The target is glutathione transferase from Oppiella nova.

Target sequence: MSVPTLGYYKVRAFAQPSRLLLKYTGTPFTDKYYEFGSTPETLRDHWYKEKFTLGLDFPNVPYYIDANVKLTQSIAILRYLGRKHGLVARDETGLVRQDLVEQQLFDYRTGFLQTVFNKEGFEANKKKFIAETLPQWLDQLSKFLGSDQWLTGKTLTYVDFLGYEVLDWFRLFSPETIKKYNNLVQYLDRFENLPQIKAYMKSNEFISWPLFGPVVQWGYKK

Starting binder, a 64-residue minibinder: GLEDMTVDQLIAKADRLVDAVKDKKLRKALHKAHFDLVGFDPDKVNEDGLRRFIRIVERIVARQ

Predicted starting complex, target first:
Amino acid sequence: MSVPTLGYYKVRAFAQPSRLLLKYTGTPFTDKYYEFGSTPETLRDHWYKEKFTLGLDFPNVPYYIDANVKLTQSIAILRYLGRKHGLVARDETGLVRQDLVEQQLFDYRTGFLQTVFNKEGFEANKKKFIAETLPQWLDQLSKFLGSDQWLTGKTLTYVDFLGYEVLDWFRLFSPETIKKYNNLVQYLDRFENLPQIKAYMKSNEFISWPLFGPVVQWGYKK
Amino acid sequence: GLEDMTVDQLIAKADRLVDAVKDKKLRKALHKAHFDLVGFDPDKVNEDGLRRFIRIVERIVARQ
Repeated sequence: MSVPTLGYYKVRAFAQPSRLLLKYTGTPFTDKYYEFGSTPETLRDHWYKEKFTLGLDFPNVPYYIDANVKLTQSIAILRYLGRKHGLVARDETGLVRQDLVEQQLFDYRTGFLQTVFNKEGFEANKKKFIAETLPQWLDQLSKFLGSDQWLTGKTLTYVDFLGYEVLDWFRLFSPETIKKYNNLVQYLDRFENLPQIKAYMKSNEFISWPLFGPVVQWGYKK
Repeated sequence: GLEDMTVDQLIAKADRLVDAVKDKKLRKALHKAHFDLVGFDPDKVNEDGLRRFIRIVERIVARQ
């Protein structure tokens, strides 16, 4: 018998949606943390000691290992967990929405990371992102959600765990912008009030901060 | 040499060299080029490209 292992650094970033999903389903798992080295030159040394010894087809973090699979790629992990726990859309309309919003959330995640990882001109880039990009993204996502409870409709699916995490990054980055989109605020509240999530977020296991590793311009140091 | 460095050592060396470039416009352009080479995933870094980038910036710093 083996308890699943989710391997990552002790930050939210790419692993948090899978942590949230596993906790939502009550799945026991090992949340294995790699430490960042104290210098830029040694940053990933702790992970590199194991990177090629775990039997991963495409070695990277986060990784997920259970009795049946050894996976990398954060969205592949989330999709697998979604199928395993029945947190997937069941009809064509829901599947189309699931596929579309997964890719759009991936684009939002990528664009946000490009903003917070780029040290050159960060303050100006932050102002421009908040003034121009973020309102456009939130307006489109707000319209996509509409009056539905979850991104694919009435039922919670794996994309909502990604949606919650990315939206919470945006809320933390610009609380004043997110407040303009009532249904997105309600969506964040709805997710946080899922009983299993609420319990997890009150527990010592929950990582509320940092969002990202030490090389970012925002999301690591308070 | 550069051939013996880990990806993190190459990334850190490039960053320090670009920080040492005194011309603000050139430094800004070199930081962008460095970020475009490195991104978020060290597994996708073109290490030979990063070594070539380091050699270029070394010459710039040496001549200023």

All structures and binding effects described here are predicted by computation, not measured.

## Step 1: Arg16Pro and Asp43Asn

The binder's Arg16, in helix 1, forms a salt bridge with target Glu41, while its loop residue Asp43 forms one with target Lys51 and touches Asn60. Predicted binding verdict for the pair: steady.

Pro16 makes no lasting contact, but Asn43 hydrogen-bonds to Lys51 and the backbone of target Pro59, which may offset the lost bridges. The starting binder remains the parent sequence, on which the next mutations are made.

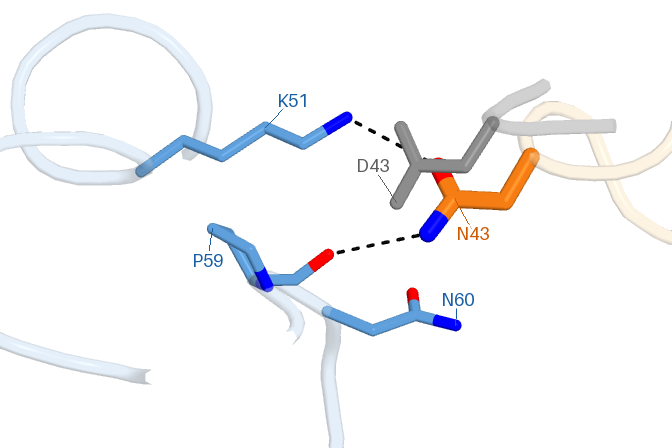
Asp43Asn beside target Lys51, Pro59 and Asn60, with the old side chain gray, the new one orange and target residues blue. Here and below, any dashes link polar atoms that lie close in one sampled model; only those that persist from model to model count as bonds in the text.

## Step 2: Ala12Glu and Pro42Ala

Binder Ala12, in helix 1, rests against target Pro40 and Glu41, and the loop's Pro42 lies against target Arg44. Due to these mutations, the predicted interaction is undermined.

No reliable binding pose emerges. Glu12 may crowd and repel Glu41, or alanine may loosen the loop. Neither mutation is kept.

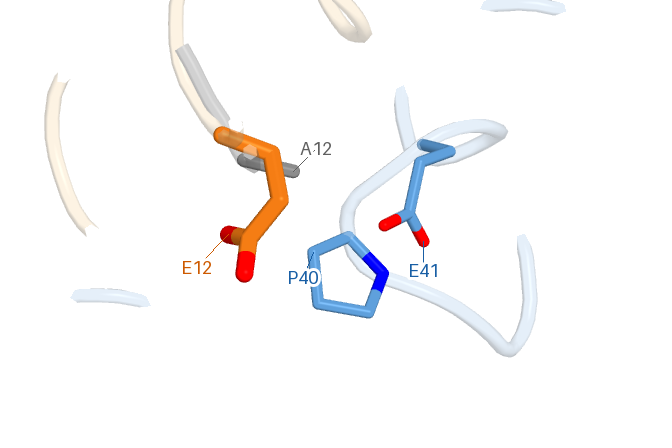
Ala12Glu with target Pro40 and Glu41.

## Step 3: Asp36Asn and Glu47Leu

Neither Asp36 in the binder's helix 2 nor Glu47 in helix 3 touches the target consistently. The model suggests that the pair leaves affinity higher than before.

The new residues make no lasting contact either, so contacts do not explain the gain, though shedding two negative charges might help indirectly. Both mutations enter the parent sequence.

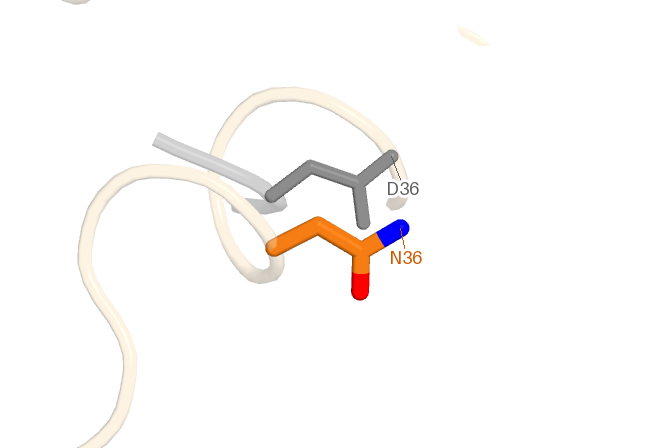
Asp36Asn, with no target residue near enough to draw.

## Step 4: Phe40His and Asp41Asn

In the binder's loop, Phe40 nestles against target Thr110, Leu113 and Phe117, and Asp41 hydrogen-bonds to target Asn60. Predicted binding verdict: much worsened.

His40 retains Leu113 and Phe117 but loses Thr110, and Asn41 has no stable partner. A smaller, more polar ring probably suits this largely hydrophobic patch poorly, although either mutation could contribute. Both are dropped.

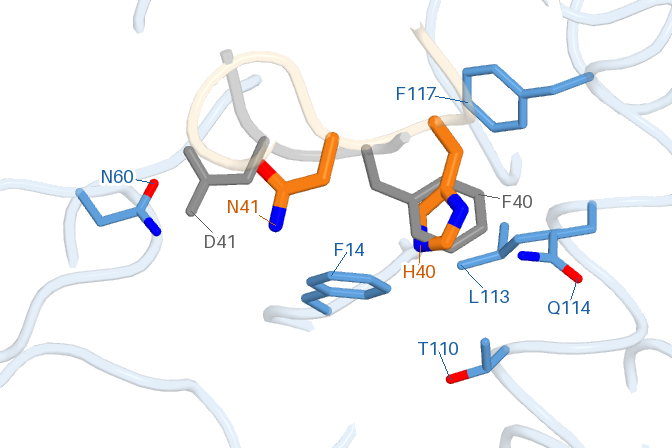
Phe40His and Asp41Asn amid target Phe14, Asn60, Thr110, Leu113, Gln114 and Phe117.

## Step 5: Val61Ala

Val61, in the binder's helix 3, has no regular contact with the target. With Val61Ala, the modelled interaction is essentially undisturbed.

Ala61 is likewise outside the interface, which probably explains the tolerance. The parent sequence keeps valine.

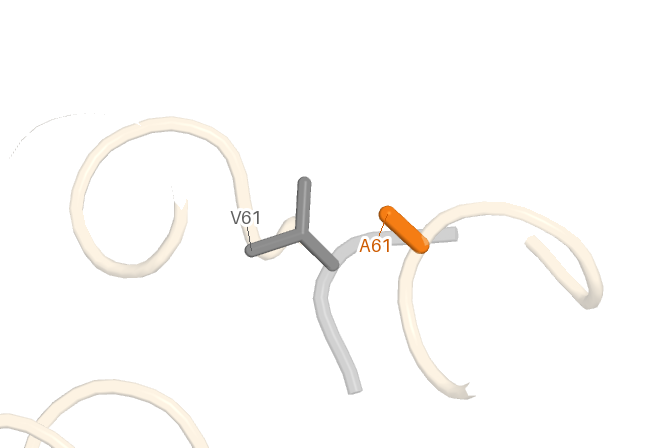
Val61Ala, with no target residue within drawing range.

## Step 6: Asp8Asn and Asp19Glu

In helix 1, binder Asp8 touches target Glu41 and holds Arg44 through both a salt bridge and a hydrogen bond to its backbone. Binder Asp19 bridges to target Lys119. The model suggests that these mutations leave affinity far lower than before.

The binder finds no convincing pose. Losing the charge that pairs with Arg44 is the likelier cause, since Glu19 remains acidic, but the effects are not separated. Both are discarded.

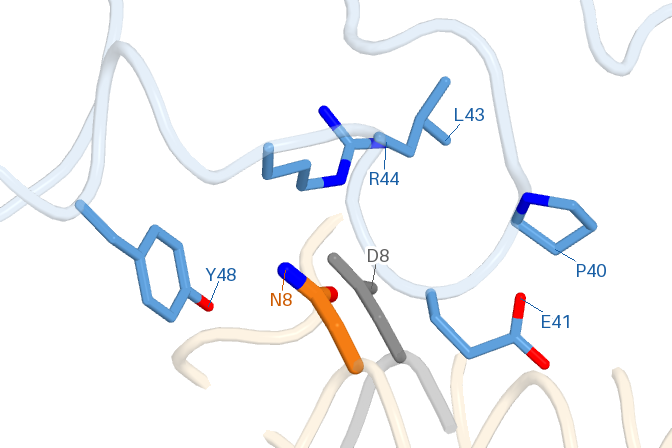
Asp8Asn with target Pro40, Glu41, Leu43, Arg44 and Tyr48.

## Step 7: His31Asn and His34Asn

In the binder's helix 2, His31 leans on target Lys119 and Glu120, while His34 has no steady partner. Predicted binding verdict: improved.

Asn31 touches Glu120 and hydrogen-bonds to it, and Asn34 stays free. Elsewhere, binder Phe35 gains contact with target Asn118, while salt bridges from binder Asp15 to Lys119 and Arg27 to Glu120 disappear. The compact amide may fit this charged target loop better, though neither mutation is tested alone. Both join the parent sequence.

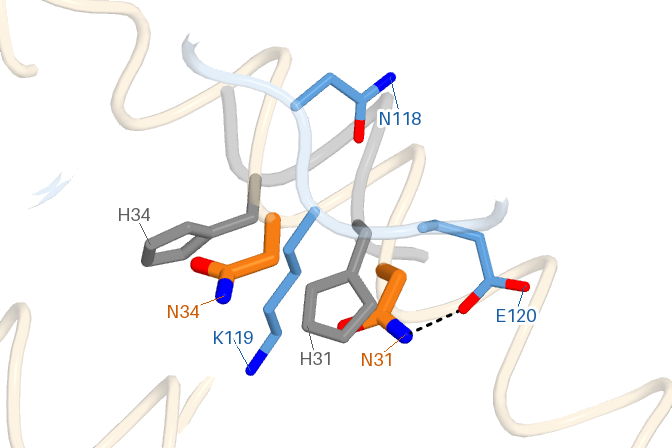
His31Asn and His34Asn near target Asn118, Lys119 and Glu120.

## Step 8: Gln9Arg

Gln9, in the binder's helix 1, lies against target Glu41. After Gln9Arg, the computed interaction is largely undisturbed.

Arg9 touches Glu41 without forming a salt bridge, so the added charge apparently earns little. Glutamine stays.

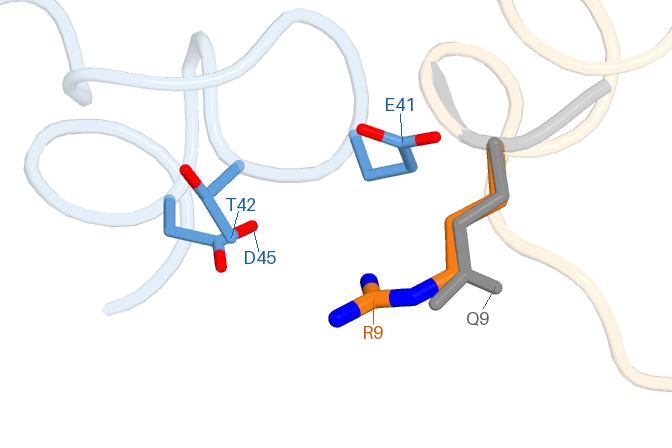
Gln9Arg beside target Glu41, Thr42 and Asp45.

## Step 9: Phe40Leu and Pro42Arg

The binder's Phe40 covers target Thr110, Leu113, Gln114 and Phe117, and its Pro42 meets target Arg44. The model suggests that the pair leaves affinity much lower than before.

Leu40 reaches the same four residues, though with a smaller side chain. Arg42 puts a positive charge beside Arg44, so repulsion, lost loop rigidity and lost aromatic surface could all contribute. The parent sequence is unchanged.

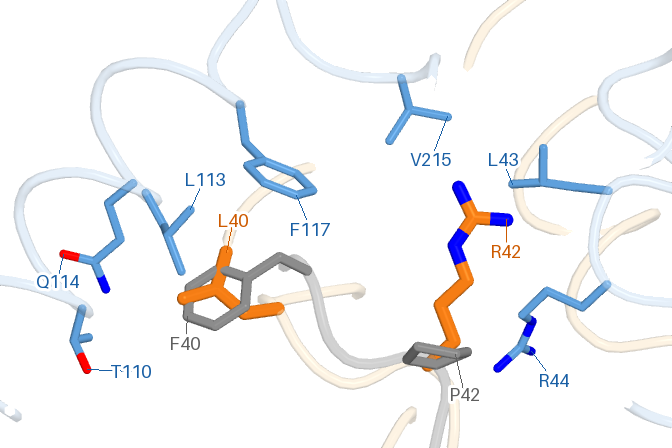
Phe40Leu and Pro42Arg with target Leu43, Arg44, Thr110, Leu113, Gln114, Phe117 and Val215.

## Step 10: Phe35Gly

Phe35, in the binder's helix 2, sits against target Gln114, Phe117 and Asn118. Predicted binding verdict for Phe35Gly: sharply worsened.

Gly35 holds none of these contacts. This lone mutation suggests that the ring is an important anchor, although glycine may also destabilize the helix. Phenylalanine is retained.

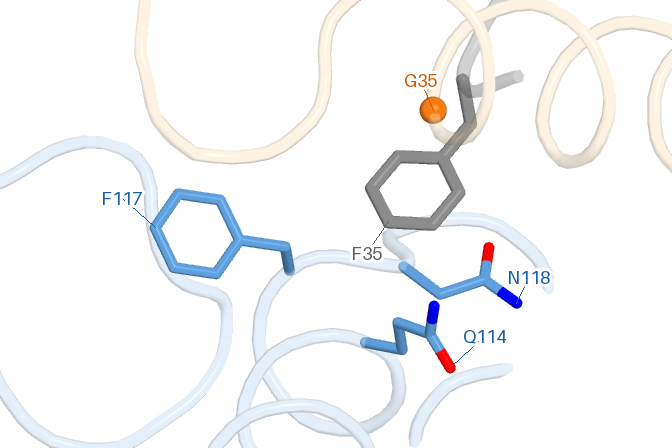
Phe35Gly facing target Gln114, Phe117 and Asn118.

## Step 11: Asp41Leu

In the current parent sequence, the loop's Asp41 only grazes target Asn60. Due to Asp41Leu, the predicted interaction is reinforced.

Leu41 settles against target Phe14. A barely engaged charge gives way to hydrophobic contact with an aromatic ring, which plausibly explains the gain. The mutation is carried forward.

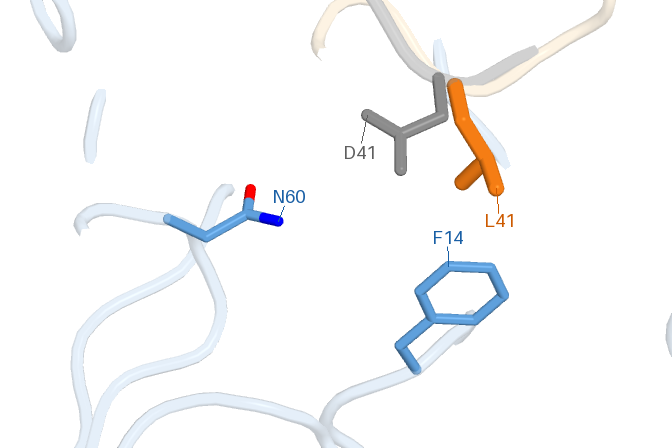
Asp41Leu with target Phe14 and Asn60.

## Step 12: Arg16Glu and Phe35Asp

Binder Arg16 pairs with target Glu41, and Phe35 contacts target Gln114, Phe117 and Asn118. The model suggests that these mutations leave affinity far below its previous level.

Glu16 loses the salt bridge. Asp35 touches Asn118 and hydrogen-bonds to the backbone of target Lys119 and Glu120, but abandons Gln114 and Phe117. Given step 10, polar bonds probably cannot replace the ring, though the charge reversal at position 16 may also hurt. Neither is adopted.

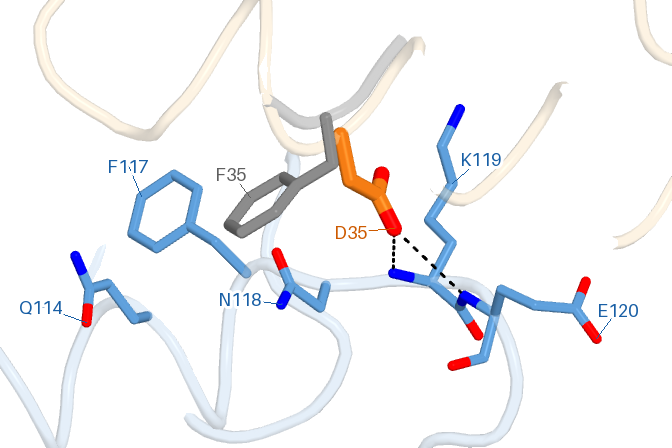
Phe35Asp with target Gln114, Phe117, Asn118, Lys119 and Glu120.

## Step 13: Asn31Tyr and Pro42Lys

The binder's Asn31 hydrogen-bonds to target Glu120, and its Pro42 rests on target Arg44. Predicted binding verdict: greatly worsened.

No dependable pose is found. Tyrosine may be too bulky beside Glu120, while lysine removes the loop's proline and could repel Arg44. Both are set aside.

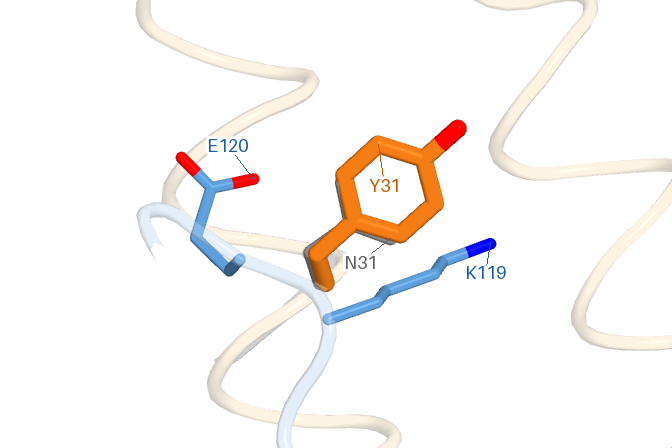
Asn31Tyr near target Lys119 and Glu120, with the variant overlaid on the earlier design's pose.

## Step 14: Pro42Gln

Here the binder's Pro42, which contacts target Arg44, changes alone. Due to Pro42Gln, the modelled interaction is severely undermined.

The binder shifts, and Gln42 meets target Phe14 instead. Binder Asn31 loses Glu120, Phe35 loses Asn118, and Asp8 comes close to the like-charged target Asp45. Since glutamine is neutral, repulsion at position 42 cannot be the whole story: proline's rigid ring probably shapes the loop and seats it against Arg44. Proline stays.

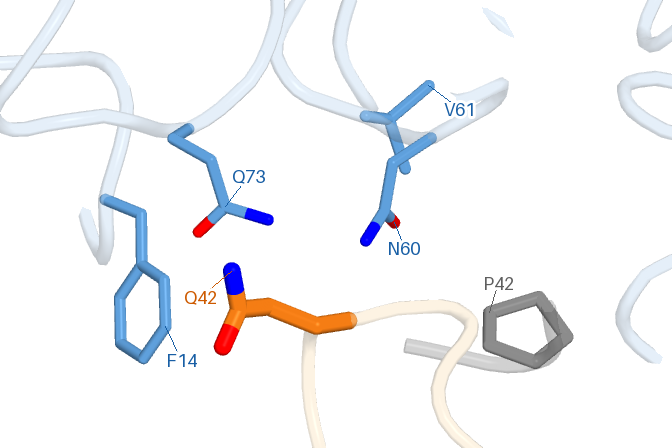
Pro42Gln with target Phe14, Asn60, Val61 and Gln73, the old binder overlaid on the new pose.

## Step 15: Asp19Glu and Asp43Ala

Binder Asp19 and Asp43 form salt bridges with target Lys119 and Lys51, respectively. The model suggests that the pair leaves affinity lower than before.

Glu19 preserves its bridge, whereas Ala43 merely brushes target Asn60. Losing Lys51 is the likelier cost, consistent with step 1, where Asn43 still bonds to it and predicted binding holds. Both aspartates remain.

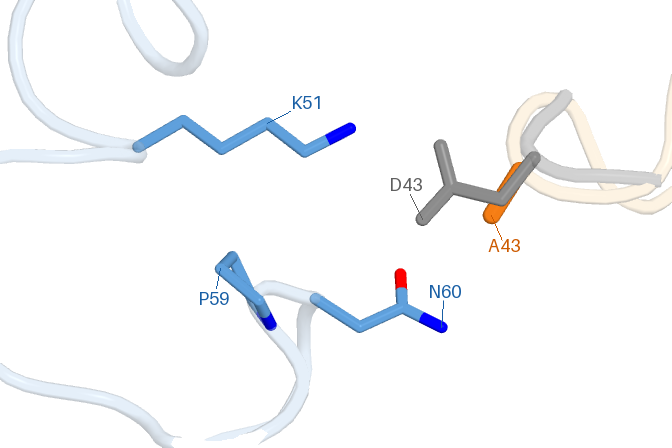
Asp43Ala near target Lys51, Pro59 and Asn60.

## Step 16: Leu41Met and Pro42Ala

In the binder's loop, Leu41 touches target Phe14 and Pro42 touches target Arg44. Predicted binding verdict: heavily worsened.

The model yields no trustworthy pose. Methionine is still hydrophobic, so suspicion falls mainly on losing proline, as in every other variant at position 42, though Met41 is not tested alone. Neither mutation is kept.

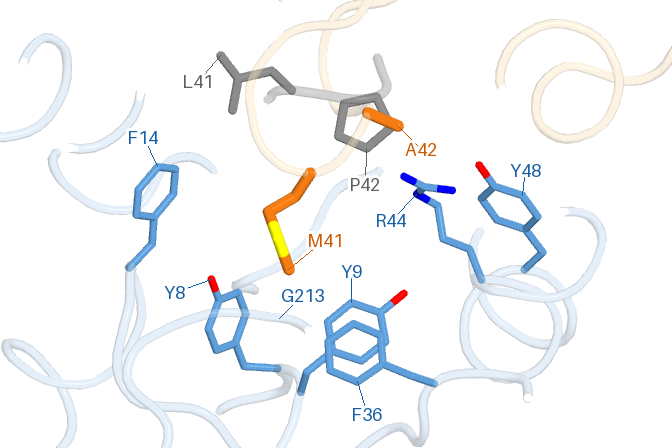
Leu41Met and Pro42Ala among target Tyr8, Tyr9, Phe14, Phe36, Arg44, Tyr48 and Gly213.

## What the predictions favor

The best design comes from step 11 and carries His31Asn, His34Asn, Asp36Asn, Asp41Leu and Glu47Leu. Its interface is confidently modelled, and its predicted binding is far better than the starting binder's.

Final sequence: GLEDMTVDQLIAKADRLVDAVKDKKLRKALNKANFNLVGFLPDKVNLDGLRRFIRIVERIVARQ

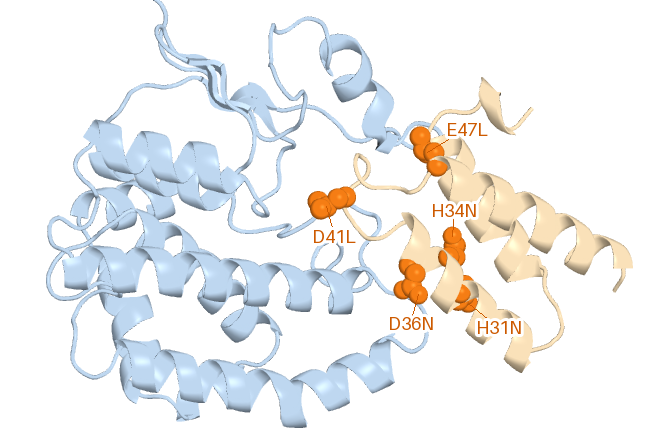
The final complex, with the target pale blue, the binder pale orange and side chains that differ from the start as orange spheres.

The predictions favor a hydrophobic center: binder Phe35 and Phe40 around target Phe117, Leu41 against target Phe14, and a rigid Pro42 against target Arg44. Single mutations support the choices at positions 35, 41 and 42, while the case for Phe40 rests on paired changes.

Around that center, with less direct evidence, they favor an acidic binder residue at 8 for target Arg44, a small one at 12 beside target Pro40 and Glu41, a compact hydrogen-bond donor at 31 for target Glu120, and an acid or amide at 43 for target Lys51. Binder Asp19 pairs with target Lys119, while positions 9 and 61 appear more forgiving.

The changes to avoid, according to the model, are replacing Pro42, shrinking either phenylalanine or making it polar, and probably removing the binder's partners for target Arg44 and Lys51.